The target is a DUF2218 domain-containing protein from Micromonosporaceae.

Target sequence: MGEWRWLGYPYHMMITEGSAPTERAGRYLKQVLSHFSHKIDVELAEDRGTAVFGAGRAELTATPEALVVRIEAADAEQAANVERVIVSHAERFGEKDGLRFGQFTPVAAA

Starting binder: NNNEKTVKIKVSKKNKRPIRIFKKALAILEKLGEEDEDAEELYFEVAFYLGEAEEALEKKEGDEIAYLEMPESVFKKLLAKLAAAQ

This is the structural model for those sequences.
């Protein structure tokens, strides 16, 4: 897989997005990304961040109303793997606050 | 409230040492949680209260006080797990 990336050749990508309603999205974005920063490549800003897993890339965005997670992966299985990891940790961090993600849906690649 | 006792520890932008101490405790709980489900649950519970404190502190300036605060029962469980890990 990595051997073919040197030309920037486009791969088929599965892009999915889900969100968890909350007024505290920035807090949970930080907790999730800080948790993974010891293990994988993480970029963390105030209301946006990214994490690069072996299965794919997650982009987290904190809005005033929700924590939004956008996943880019090679296929649906890899996207589901990233989703499971992000959602399970976020929901565990926010359990007392009732943090819950809705269903992730495919989105069009820009 | 329901009369549950809490541990309250003062923090400020200029004195974050209690937060750093609890972050080190969380790292220990995370490692323990790999084989101890009670430690794993405690990790997320303590992380919740630490997150409450950090969020409150973000709204403060200079010497203004926020509190790192959790139920006494949670704090006692944390101390017991840390002691068993030594």

Every structure and every effect on binding described here is a computational prediction, not a measurement.

Problem: Would you expect E30Y and F48E together to help the starting binder engage the target?

Solution: No, they are predicted to hinder engagement severely. In the starting binder, E30 on helix 1 rests against target H35 and forms a salt bridge with K39, while F48 on helix 2 lies against target R27 and K96. The variant cannot be placed reliably on the target, and neither swap can be blamed alone. Both are dropped.

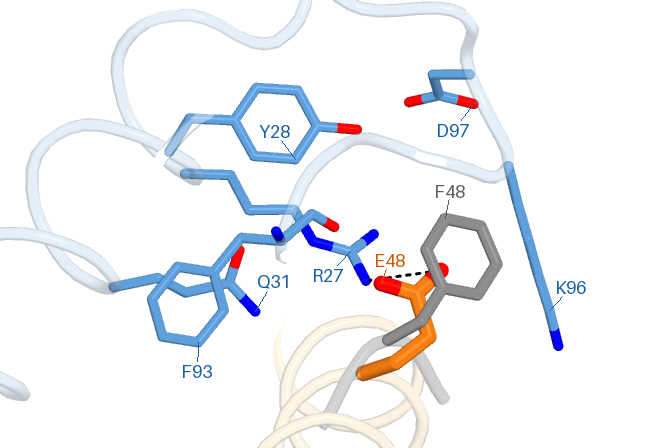
The F48E swap, with the old side chain in gray, the new one in orange, and target residues including R27, F93 and K96 in blue. These views use one predicted model apiece and draw its polar contacts as dashes; only those that persist from model to model count as bonds in the text.

Problem: After the E40D swap, does predicted binding to the target go down?

Solution: No, it goes up instead. Glutamate and aspartate at this helix 2 position both form a salt bridge with target R92. The shorter side chain may give up less freedom in pairing, though the contacts alone do not explain the gain. E40D is carried forward.

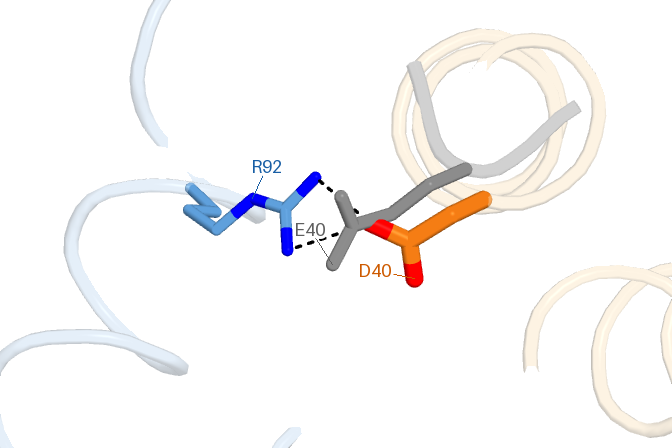
The E40D swap beside target R92.

Problem: How do E30N and F48Y together affect the predicted favourability of binding?

Solution: It rises, and both swaps are kept. Binder position 30 trades its salt bridge with target K39 for a hydrogen bond to the H35 backbone and contact with H38, while binder E34 takes over the pairing with K39. Y48 keeps the phenylalanine's backbone hydrogen bond to target R27 and its packing against K96. Elsewhere, binder E55 gains packing against target R24, binder F44 loses touch with target H89, and binder E45 parts from target K96. Neither swap can be credited separately.

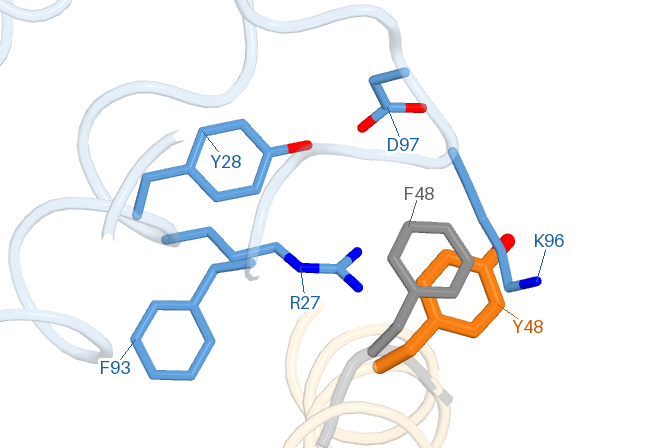
The F48Y swap near target R27, K96 and D97.

Problem: Should F44D help the binder engage the target?

Solution: No, it is expected to be a major hindrance. In the best design so far, F44 on helix 2 sits against target R92 and F93. With aspartate, no dependable bound arrangement emerges. A small charged group probably cannot replace the ring's broad nonpolar surface, even with an arginine nearby. F44 stays.

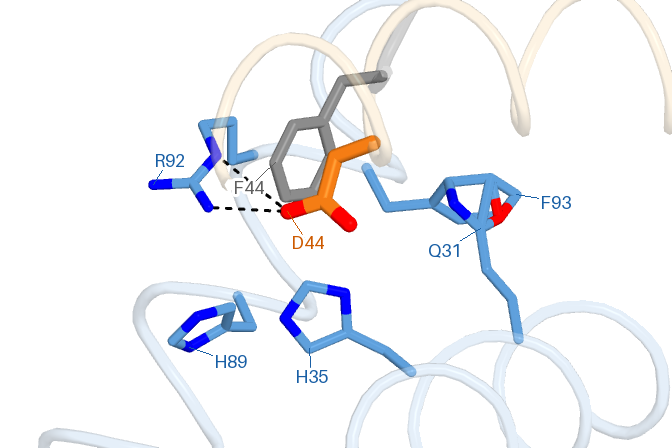
The F44D swap facing target H89, R92 and F93.

Problem: With G51W and E52Y, does predicted binding weaken?

Solution: Yes, sharply, and neither swap is kept. On helix 2, binder G51 only grazes target R27 and Q31, and binder E52 forms salt bridges with target R24 and R27. The variant's placement is uncertain. Crowding at position 51 and lost charge pairing at 52 are both plausible causes, but this variant cannot separate them.

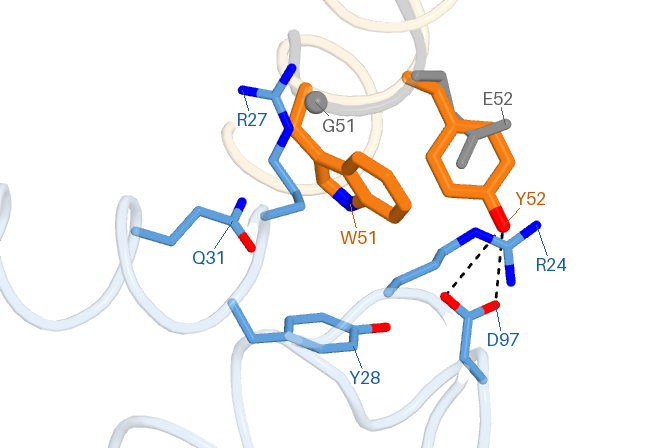
The G51W and E52Y swaps near target R24, R27 and Q31.

Problem: What does E41Y do to the computed favourability of binding?

Solution: It stays about level, and the swap is not kept. E41 on helix 2 forms a salt bridge with target R92, which tyrosine merely brushes. Binder E45 regains its salt bridge with target K96, though the E41 pairing may simply matter little.

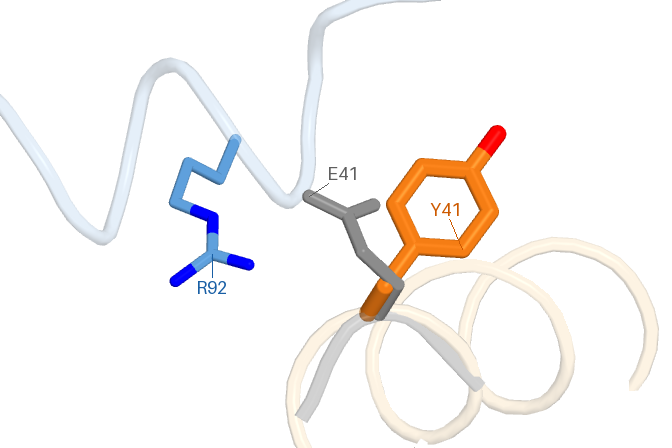
The E41Y swap next to target R92.

Problem: Would you expect F44Q to improve engagement?

Solution: No, predicted engagement is far poorer, and the swap is dropped. Where phenylalanine lies against target R92 and F93, glutamine yields no trustworthy complex. Since glutamine is neutral, the earlier result with aspartate probably reflects loss of the ring more than added charge.

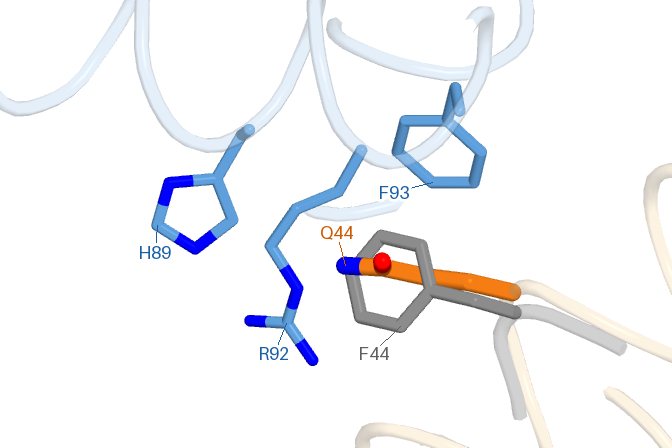
The F44Q swap with target H89, R92 and F93.

Problem: Does predicted binding fall after E41S?

Solution: No, it holds roughly steady. Serine gives up the salt bridge and hardly reaches target R92. With both a large and a small replacement tolerated, this pairing appears dispensable. The best design so far retains E41.

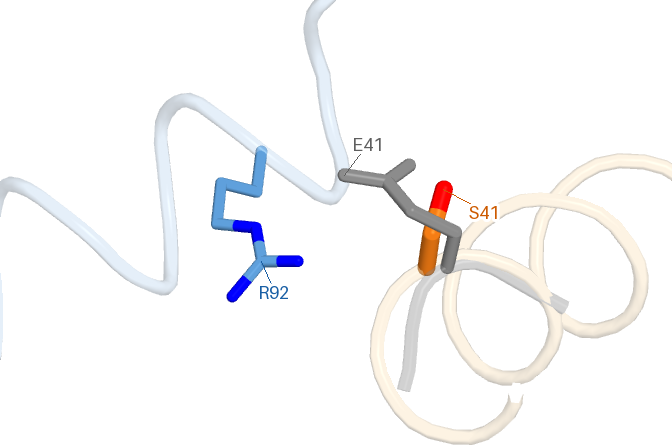
The E41S swap alongside target R92.

Problem: How is the modelled favourability of binding affected by A47L?

Solution: It drops steeply, so alanine stays. A47 on helix 2 nestles against target F93 and makes a backbone hydrogen bond to Q31. Leucine touches both residues, but the hydrogen bond is gone. Its extra bulk probably keeps the helix from seating as closely.

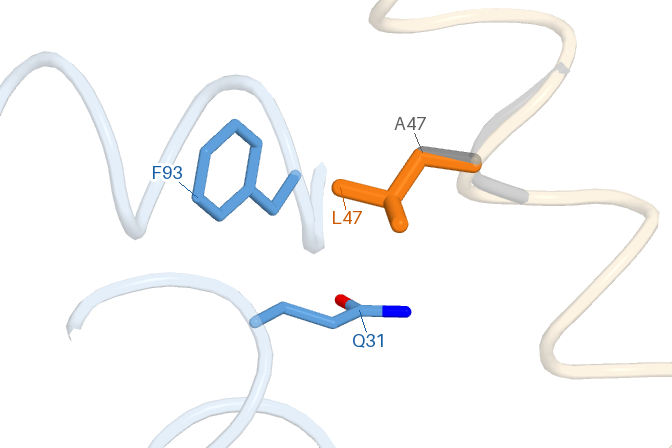
The A47L swap near target Q31 and F93.

Problem: Is F44L likely to help the binder engage the target?

Solution: No, it is predicted to hurt greatly and is set aside. Leucine still contacts target R92 and F93, but neighbouring binder Y43 loses its hydrogen bond to target H35. Being hydrophobic seems insufficient here, which suggests that the size and flat shape of the ring matter.

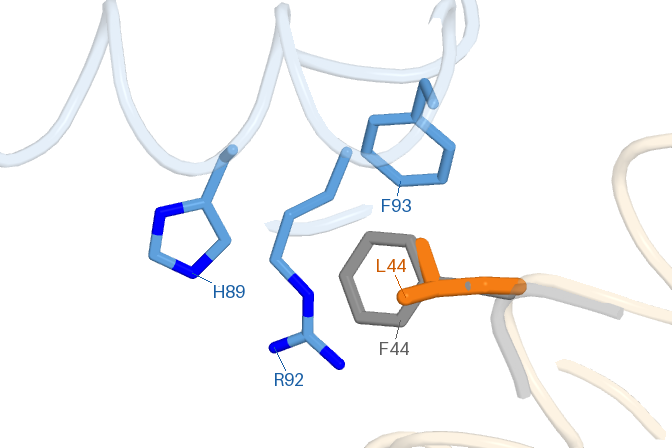
The F44L swap beside target H89, R92 and F93.

Problem: After F44D and Y48F together, does predicted binding go down?

Solution: Yes, a long way, and both swaps are dropped. Beforehand, binder F44 meets target R92 and F93, and binder Y48 meets target R27 and K96. Afterwards, no reliable binding mode is found. Y48F only restores the starting residue, whereas F44D is damaging alone, making it the likelier cause.

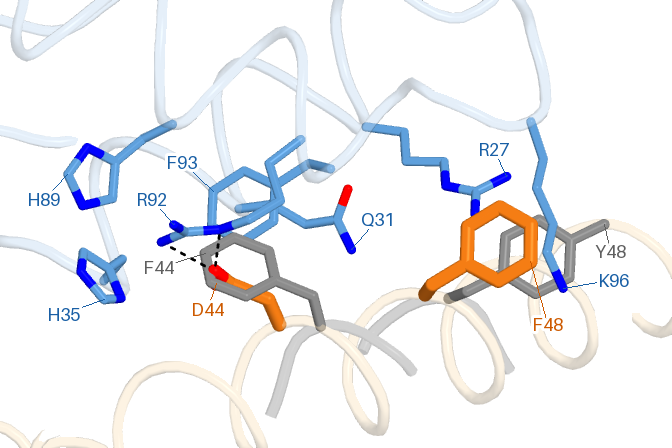
The F44D and Y48F swaps among target R27, R92, F93 and K96.

Problem: How do N30K and F44D together change the predicted favourability of binding?

Solution: It falls heavily, and neither swap is carried forward. In the best design so far, N30 hydrogen-bonds to the backbone of target H35 and touches H38, while binder F44 covers target R92 and F93. The variant has no convincing position on the target. F44D could account for that by itself, so the effect of lysine at position 30 remains unknown.

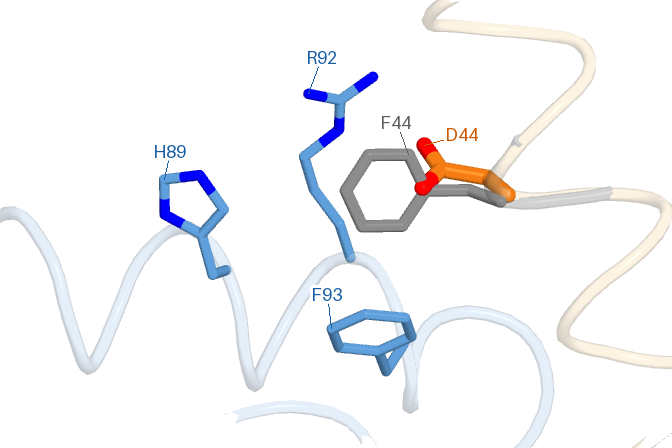
The F44D swap near target H89, R92 and F93, with the variant laid onto the earlier design's pose.

Problem: Would you expect E52W to help this binder engage the target?

Solution: No, it is predicted to hinder engagement badly. Tryptophan lies against target R24 and R27, but cannot form the salt bridges that glutamate makes with them. Although aromatic rings can stack on arginine, this positive patch appears to need an opposite charge, which also fits the earlier variant containing E52Y. E52 stays.

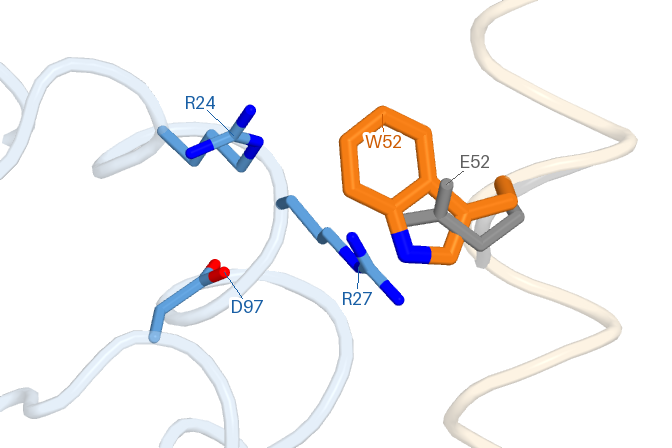
The E52W swap beside target R24, R27 and D97.

Problem: With N30E and F44N, does computed binding to the target decline?

Solution: Yes, by a wide margin, and both swaps are discarded. They replace binder N30, which meets target H35 and H38, and binder F44, which meets target R92 and F93. The resulting complex is too uncertain for new contacts to be read. N30E returns to the starting residue, and every other replacement of F44 fares poorly, so F44N is the stronger suspect, although it is not tested alone.

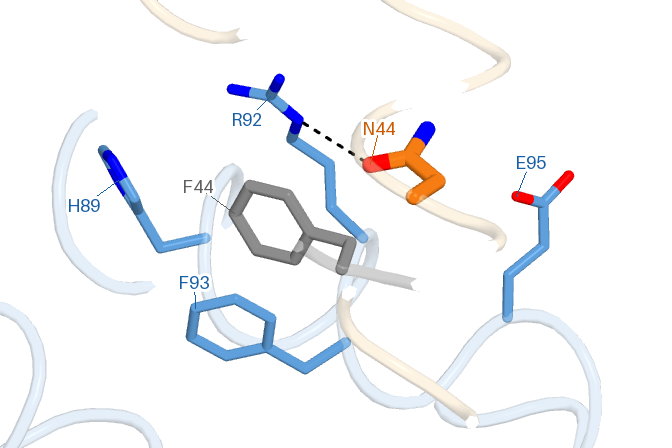
The F44N swap near target H89, R92, F93 and E95.

Problem: How is the predicted favourability of binding affected by Y48W?

Solution: It goes up, and Y48W is carried forward. Tryptophan preserves the backbone hydrogen bond to target R27 and the contact with K96, and adds packing against target R27 and D97. Its larger double ring probably covers more of this surface, where the long side chains of arginine and lysine offer an aromatic group room to lie flat.

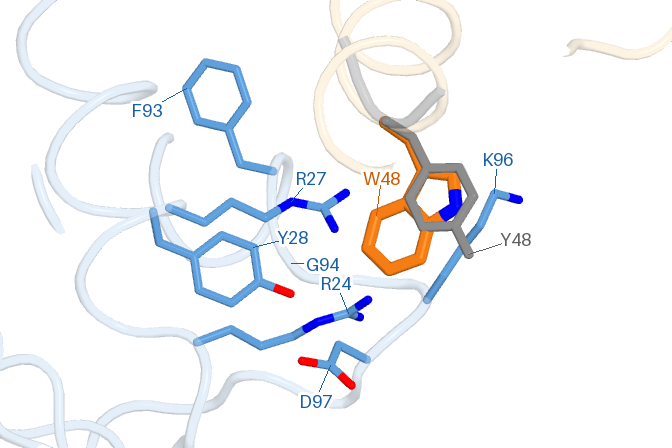
The Y48W swap among target R27, Y28, F93, K96 and D97.

Problem: With W48 in place, should F44D help the binder engage the target?

Solution: No, modelled engagement is much worse, and F44 is retained. In the best design so far, its ring rests against target H89, R92 and F93. Aspartate again leaves the binder without a credible placement. The larger ring one helical turn away apparently cannot make up for losing this one.

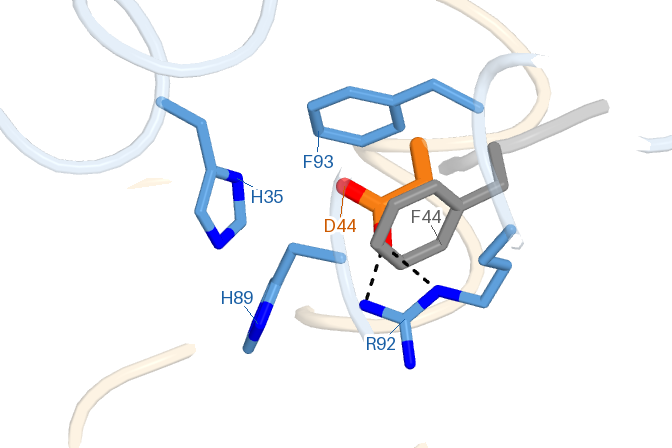
The F44D swap with target H35, H89, R92 and F93.

Problem: After the G51D swap, does predicted binding go down?

Solution: Yes, it drops sharply, so glycine stays. Where G51 only skims target R27 and Q31, aspartate presses against both and hydrogen-bonds to Q31. However, binder A47 loses its backbone hydrogen bond to target Q31, binder Y43 its hydrogen bond to target H35, and binder E34 its salt bridge with target K39. Binder K23 also ends up near the like charge of target K30. A side chain here probably shifts the whole binder, so that a local gain costs contacts across the interface.

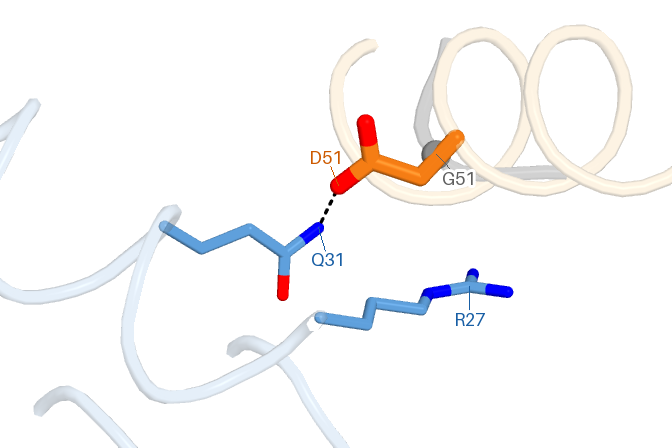
The G51D swap next to target R27 and Q31.

Problem: What does Y49F do to the modelled favourability of binding?

Solution: It is essentially unaffected, and the swap is not kept. Y49 on helix 2 has only a glancing contact with target K96, and phenylalanine makes no consistent contact with the target. Binder Y43 loses its hydrogen bond to target H35 at no clear cost, which suggests that losing this bond does not alone explain the results for F44L and G51D.

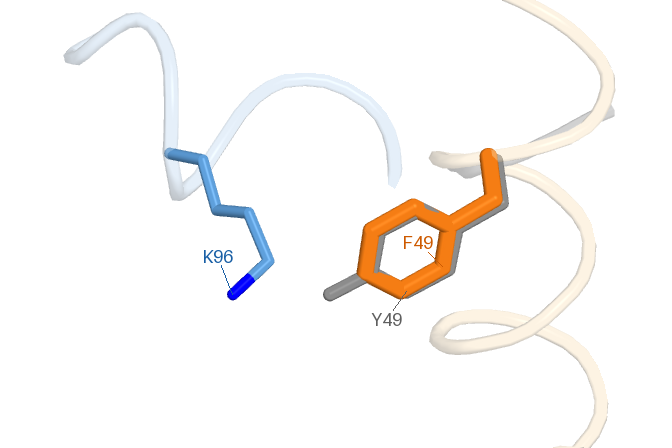
The Y49F swap near target K96.

The best design overall carries E30N, E40D and F48W relative to the start, the last reached by way of tyrosine. It is predicted to bind far better than the starting binder, and its interface is modelled with confidence.

Final binder: NNNEKTVKIKVSKKNKRPIRIFKKALAILNKLGEEDEDADELYFEVAWYLGEAEEALEKKEGDEIAYLEMPESVFKKLLAKLAAAQ

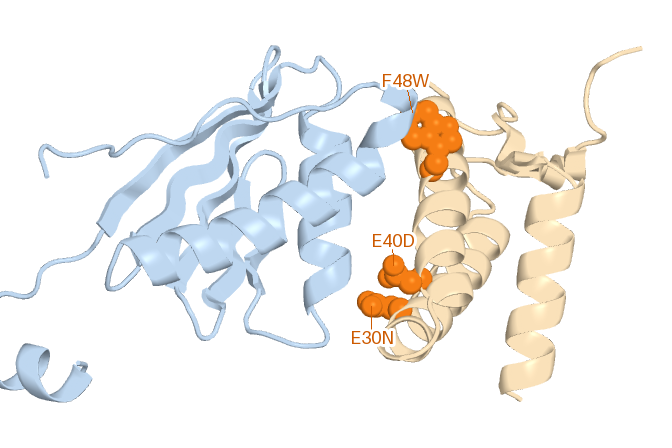
The whole final complex, with the target in pale blue, the binder in pale orange, and side chains that differ from the start as orange spheres.

Against this target, the predictions favour a helix that presents aromatic rings and small residues in its middle, with acidic residues on either side. Binder position 44 wants phenylalanine against target H89, R92 and F93, with binder Y43 beside it on target H35 and F93. Position 48 does best with tryptophan, spread over target R27, K96 and D97. Binder A47 and G51 appear to need their small size to let the helix sit close to target Q31.

At the flanks, the predictions favour glutamate at binder position 52, which joins binder E55 in pairing with target R24 and R27, and aspartate over glutamate at position 40, opposite target R92. On helix 1, N30 reaches the backbone of target H35 and binder E34 pairs with target K39, though their separate value is untested. Binder positions 41 and 49 tolerate the swaps tried. The changes to avoid are replacing F44 with a polar, acidic or even aliphatic residue, enlarging positions 47 or 51, and trading the charge at position 52 for an aromatic ring.